Q: The target is the hydrogenase maturation factor HypA from Haloarculaceae: MHEFSIAAQILDTAREHAEEEGASYVTRLEIEVGEASHVNPRQLETCMDAAKTDTIAAQATVEIETAAPYAECACGWRGEPAVAENALVYAPDLTCPSCGERIDLAGGDSCRLMSLTVSDEVSDTEESADERESGETA

The starting binder is a nanobody: QLQLVESGGGLVQAGGSLRLSCTASGSADVMGWFRQGPGKEREFVAVISKSGAITYYVDSVKGRFTISRDNAKNTLYLQMNSLKSEDTAVYYCAAEIIRGGDWTDYWGKGTRVTVSS

Modelled complex:
């Protein structure tokens, strides 16, 4: 049930953010799954759909994108680390291809809520708000 | 190392109620209950988020079981109502600590629930 635990945490985070904005509903959840995170995106989507029922996000569209690992080097190189040949699991080469120095992952190793969209009911007349503001990155 | 201790199991007649408790030695992110019936594999029962706001149940217990937690006491609960003979199992407390893309699972030793007709 590992993906279920992550789904529960994402939904808690979304609820907290929506409440801070005074919103009544969450309509969209954008989630990034790093390829180096060991989280299964399809399993996470299934768990999100099950867990969001009876929550402020019950009607939310859940969008899950994968993210390639990303690294930065002090020499100015930035990019996706090379992967070891014949690896059956993700195994990045953490050597800068430009200068040969050791590099560290700057992204693609976690699962996180990137943004959410909320619905503010400003009145029973459904006044048009020019923007609905709550697309924050977690 | 997180330690989990269940209590509250026992013998109860069908239609009766029990409340299980699980005390953790420290804080956990997600907590849940699993059970293992005689001759069966361990199965999911219920899960609760750290805040307590997000819960999910296996269909066979929905409306009869309620999961809750008290974070001040590091304690997880399962209120089991309208018990049936098929609820007879060893009930296990589970906890998960999540750090970025890593997680660690912890399990209790279990508490036995027997539902008699």
């Amino acid at each position: 049930m590992h993906e279920f635990s992550i789904a529960a945490q994402i939904l808690d985070t979304a609820r907290e953010h929506a409440e801070e904005e005074g919103a009544s509903y969450v309509t969209r959840l954008e989630i990034e799954v790093g390829e180096a995170s060991h989280v299964n995106p399809r399993q996470l989507e299934t768990c999100m759909d099950a867990a969001k029922t009876d929550t402020i996000a019950a009607q939310a569209t859940v969008e899950i994108e994968t993210a390639a690992p990303y690294a930065e080097c002090a020499c100015g190189w930035r990019g996706e680390p090379a992967v070891a040949e014949n690896a059956l699991v993700y195994a990045p080469d953490l050597t800068c291809p430009s200068c040969g120095e050791r590099i560290d992952l700057a992204g693609g190793d976690s699962c996180r809520l990137m943004s959410l969209t909320v619905s503010d009911e400003v009145s029973d007349t459904e006044e048009s708000a020019d923007e609905r503001e709550s697309g924050e990155t977690a | 190392q997180l330690q989990l201790v269940e209590s509250g199991g026992g013998l109860v007649q069908a239609g009766g109620s029990l409340r299980l408790s699980c005390t953790a030695s420290g804080s956990a992110d997600v907590m849940g209950w699993f059970r293992q019936g005689p001759g069966k594999e361990r199965e999911f029962v219920a899960v609760i988020s750290k805040s307590g706001a997000i819960t999910y149940y296996v269909d066979s217990v929905k409306g009869r079981f309620t999961i809750s937690r008290d974070n001040a006491k590091n304690t997880l609960y399962l209120q089991m109502n309208s018990l049936k003979s098929e609820d007879t199992a060893v009930y296990y407390c589970a906890a998960e600590i999540i750090r970025g893309g890593d997680w660690t699972d912890y399990w209790g030793k279990g508490t036995r629930v027997t539902v008699s007709s």

Where do they meet?

A: Mainly along the target's first helix. With each chain numbered sequentially, binder S49 and S51 hydrogen-bond to target D12, S51 also to target R15, and binder E96 to target H2 and S5. Binder I54 rests against target A8, L11, D12 and T55, binder Y56 against target F4 and A50, and binder W103 against target H2, I6 and H38. All structures and binding effects here are computed and await experimental confirmation.

Q: What happens with binder mutations V30→H and G101→Y?

A: Predicted affinity decreases sharply. V30 lay against target S5 and G101 grazed target D109, but this design cannot be placed reliably. The larger rings may crowd the interface.

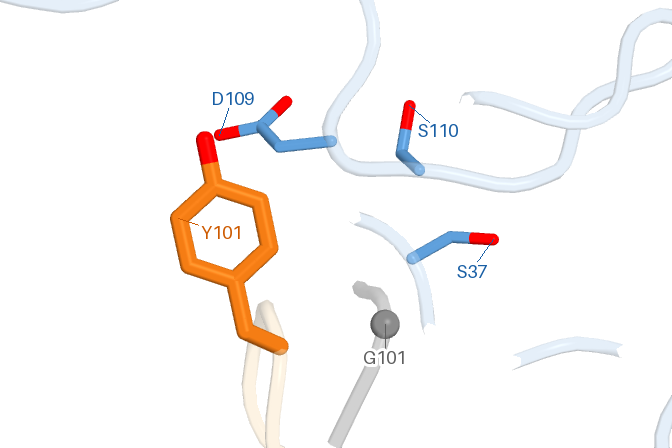
G101→Y overlaid on the earlier pose, with the old residue gray, the new orange, and target S37, D109 and S110 blue. Here and below, any dashes link polar atoms that lie close in one sampled model; a bond that most other predictions lack is treated as absent in the text.

Q: And S49→G with Y56→E?

A: The design underperforms the start in silico. Glycine gives up the hydrogen bond to target D12, while glutamate keeps target F4 but loses target A50. Binder A53 and I54 also lose contact with target R15 and D12, respectively. A charge probably suits the nonpolar patch poorly, though either mutation could be responsible.

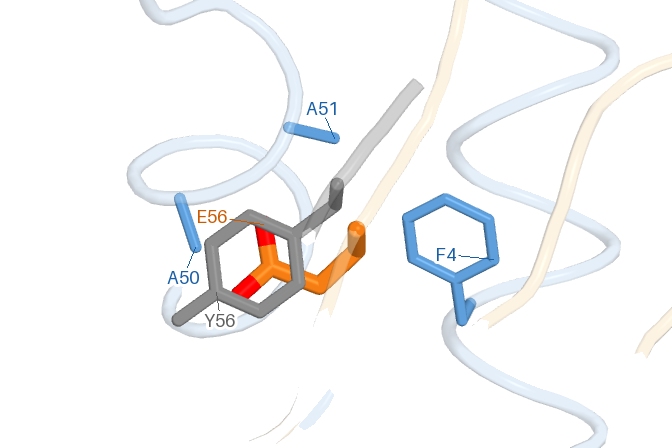
Y56→E beside target F4, A50 and A51.

Q: How about D29→L with Y56→W?

A: That gives a large predicted loss. D29 only brushed target Q9, whereas Y56 sat against target F4 and A50. Tryptophan may be too bulky there, but no dependable pose is available to show it.

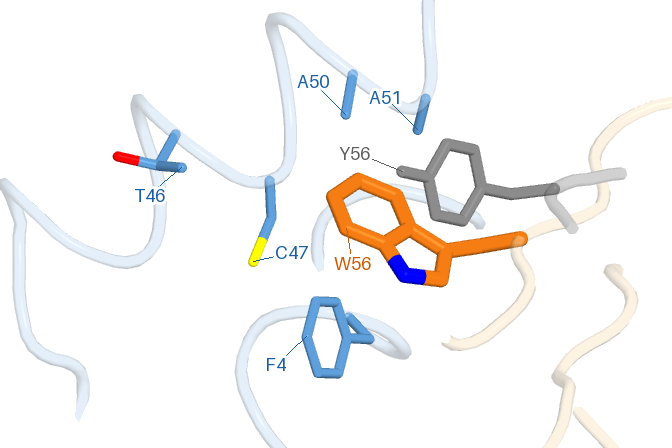
Y56→W near target F4, C47, A50 and A51.

Q: What do S49→V and W103→K do?

A: Predicted affinity decreases steeply, and the binding pose is uncertain. Valine lacks the hydroxyl that serine offered target D12, and lysine probably cannot replace a broad ring against target H2, I6 and H38.

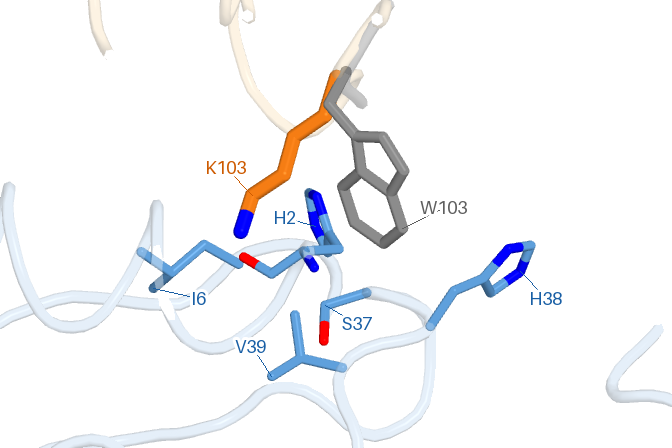
W103→K overlaid on the earlier pose, near target H2, I6 and H38.

Q: And I54→S together with W103→Y?

A: This design underperforms badly in silico and has no trustworthy pose. Both mutations shrink side chains that touched several target residues, so lost nonpolar packing is a plausible cause.

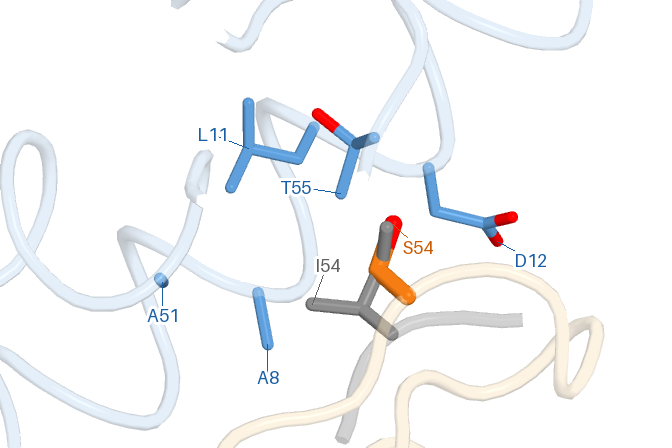
I54→S among target A8, L11, D12 and T55.

Q: What about E96→P alone?

A: Predicted affinity is essentially unchanged, so the start remains the reference, the best design so far. The hydrogen bonds to target H2 and S5 disappear. At target Q9, binder I98 loses contact while binder D29 gains a hydrogen bond. Either the glutamate's bonds contribute little here, or the new one compensates.

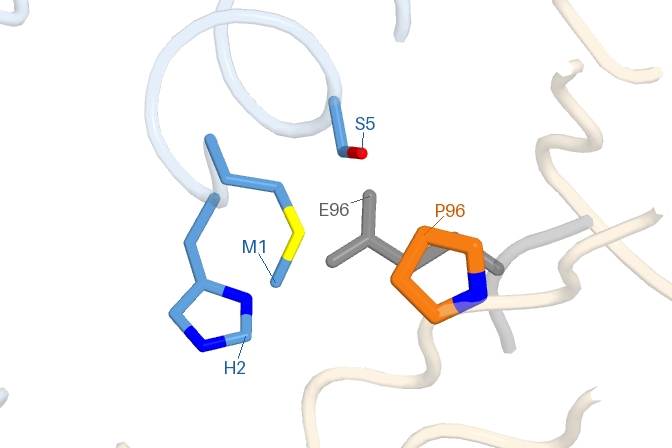
E96→P beside target M1, H2 and S5.

Q: How do S49→T and S51→G fare?

A: The predicted loss is large, with no reliable placement. Both serines bonded to target D12, and S51 also to target R15. Glycine removes a hydroxyl, and threonine keeps one but adds a methyl group that may not fit.

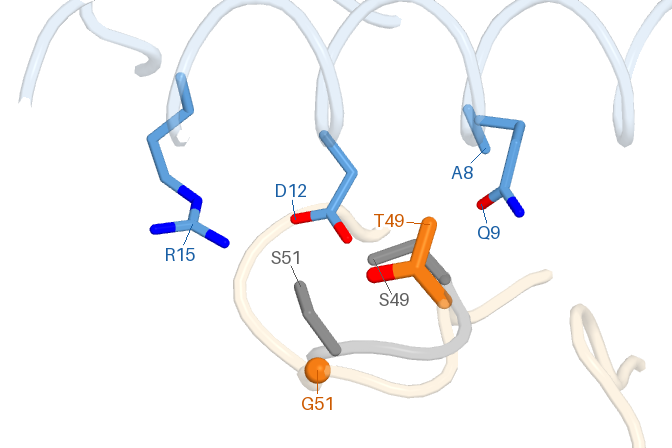
S49→T and S51→G near target A8, Q9, D12 and R15.

Q: What comes of K50→T with D102→F?

A: Predicted affinity increases, making this the reference. K50 hardly reached target D12, whereas T50 hydrogen-bonds to target Q9. D102 had no stable partner, whereas F102 leans on target D109. Removing a negative charge near that aspartate may help too, but the two mutations' effects cannot be separated.

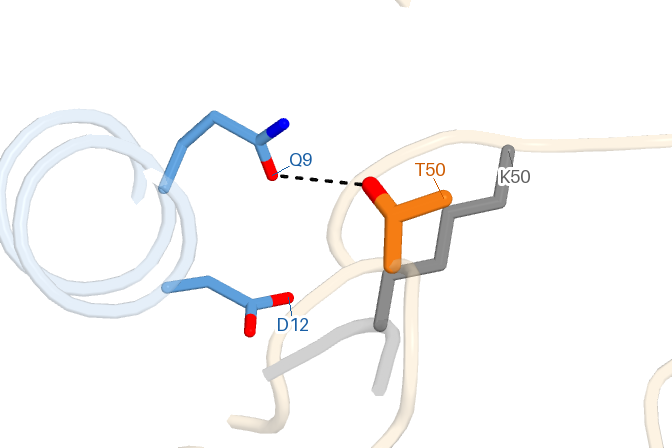
K50→T beside target Q9 and D12.

Q: From there, what about V30→I and G101→S?

A: The design greatly underperforms the reference in silico. Isoleucine touches target S5 and Q9, as valine does in the reference, and serine only skims target D109 and S110. Binder F102 loses its contact with target D109, but these modest shifts do not fully explain the drop.

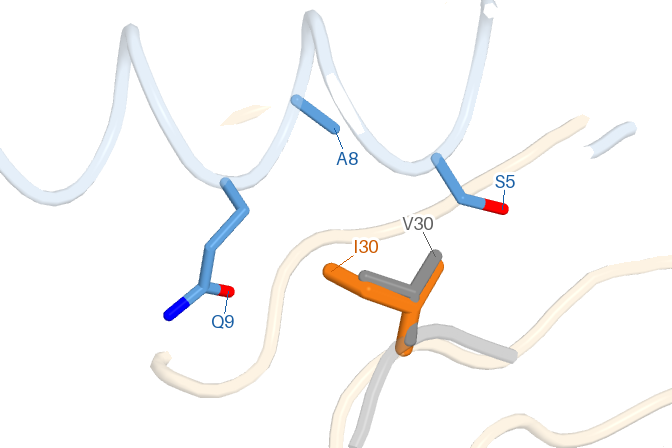
V30→I near target S5, A8 and Q9.

Q: And G32→L with F102→Y?

A: There is a predicted gain, and both join the reference. L32 makes light contact with target S5, where glycine had no steady partner. Y102 keeps the packing against target D109 and adds a hydrogen bond to it. A hydroxyl suits a carboxylate, though leucine may also contribute.

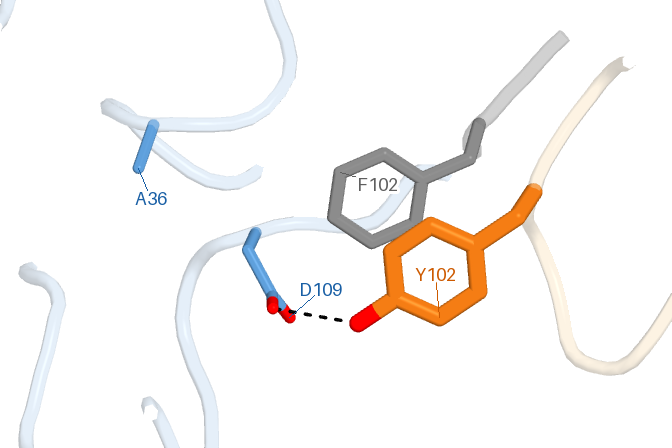
F102→Y beside target A36 and D109.

Q: What follows from V47→Y and D105→Y?

A: Predicted affinity decreases greatly, leaving the pose unresolved. In the reference, V47 sits against target A8 and D105 hydrogen-bonds to target H2. A ring at binder position 47 may not fit so close to the helix.

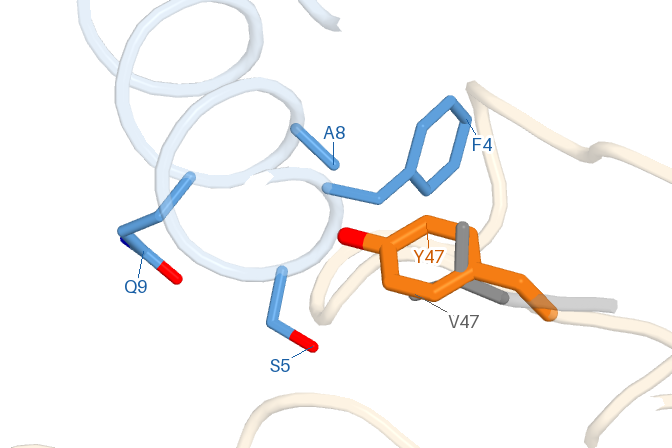
V47→Y near target F4, S5, A8 and Q9.

Q: How about V47→F with S51→H?

A: It brings a large predicted loss, again without a credible pose. Crowding at binder position 47 would fit both ring substitutions, but histidine may also disrupt the serine's bonds to target D12 and R15.

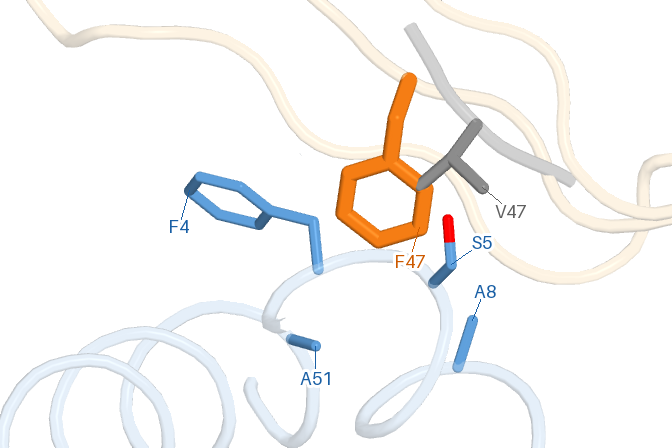
V47→F near target F4, S5, A8 and A51.

Q: And L32→Y with Y102→E?

A: This design underperforms by a wide margin in silico. Y32 hydrogen-bonds to target M1 and S5 and packs against target M1 and F4, and binder E96 and D105 also reach target M1. However, E102 loses target D109, plausibly through charge repulsion. Binder F44 and V47 come off target F4 and A8, and binder T50 loses its backbone bond to target Q9. New contacts need not repay the ones lost.

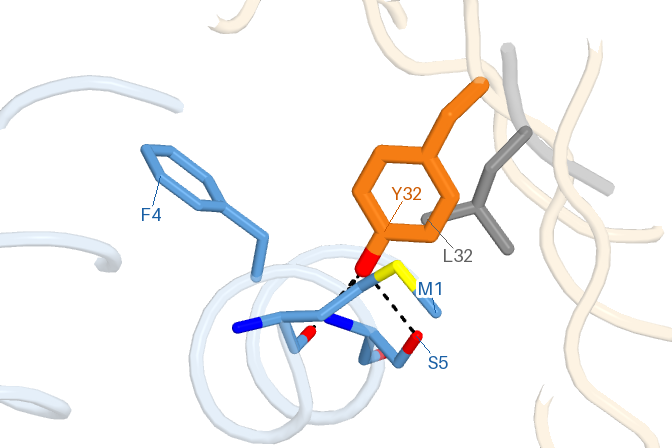
L32→Y beside target M1, F4 and S5.

Q: What do G101→E and D105→G give?

A: Predicted affinity decreases. E101 forms a salt bridge with target R112 and touches target S110, but it also sits near the like-charged target D109, which may offset the benefit. G105 drops the hydrogen bond to target H2 and may loosen the binder's loop.

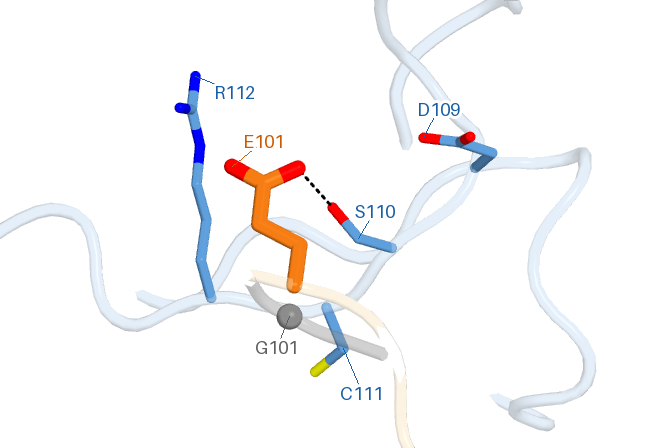
G101→E among target D109, S110, C111 and R112.

Q: What about D105→L alone?

A: It outperforms the reference in silico and replaces it. Leucine also drops the bond to target H2, only brushing target M1 and H2. But binder E96 regains a hydrogen bond to target H2 and packs against target S5, while binder W103 bonds to the backbone of target C111. The benefit seems indirect, through better seating of the loop.

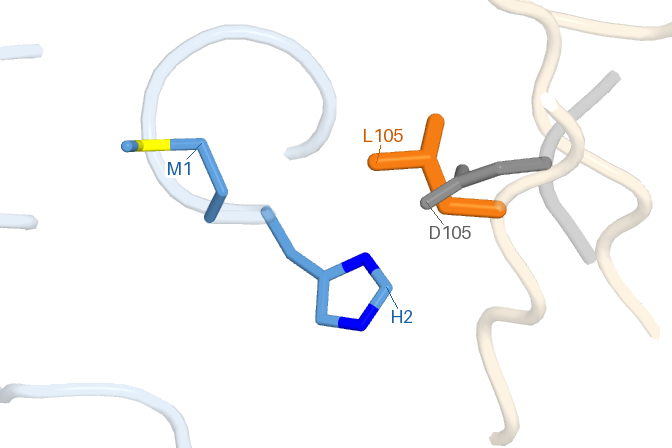
D105→L beside target M1 and H2.

Q: Which design is best overall?

A: The one carrying G32→L, K50→T, D102→Y and D105→L, with a confidently modelled interface and a large predicted gain over the start: QLQLVESGGGLVQAGGSLRLSCTASGSADVMLWFRQGPGKEREFVAVISTSGAITYYVDSVKGRFTISRDNAKNTLYLQMNSLKSEDTAVYYCAAEIIRGGYWTLYWGKGTRVTVSS

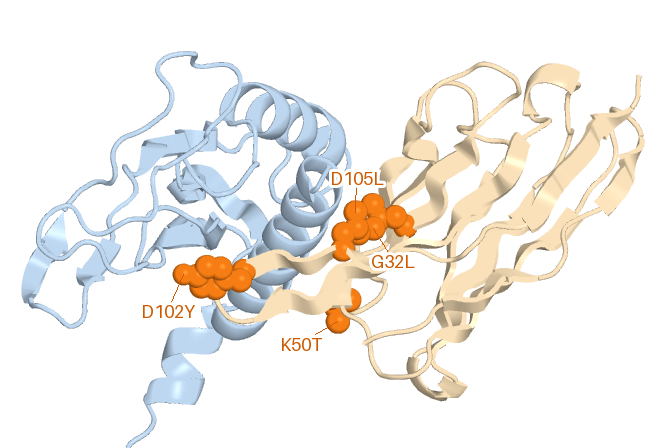
The final complex, with the target pale blue, the binder pale orange and side chains that differ from the start as orange spheres.

Q: What does this target want from a binder?

A: Along the first helix, the predictions favor small hydroxyl residues: binder S49, T50 and S51 facing target Q9, D12 and R15. Around them, they favor compact nonpolar binder V30, V47 and I54, with aromatic binder F44 and Y56 on target F4. Binder W103 bridges the helix and target C111, binder G101 pairs with the backbone of that cysteine, and binder Y102 offers target D109 a ring and a hydroxyl. Leucine is favored at binder position 105 and accommodated at 32.

They disfavor rings at binder positions 30, 32 and 47, acids near target D109, and replacing binder S49, S51, I54, Y56, G101 or W103 with the residues tried. Most of these lessons come from paired mutations, so they remain tentative for any single position.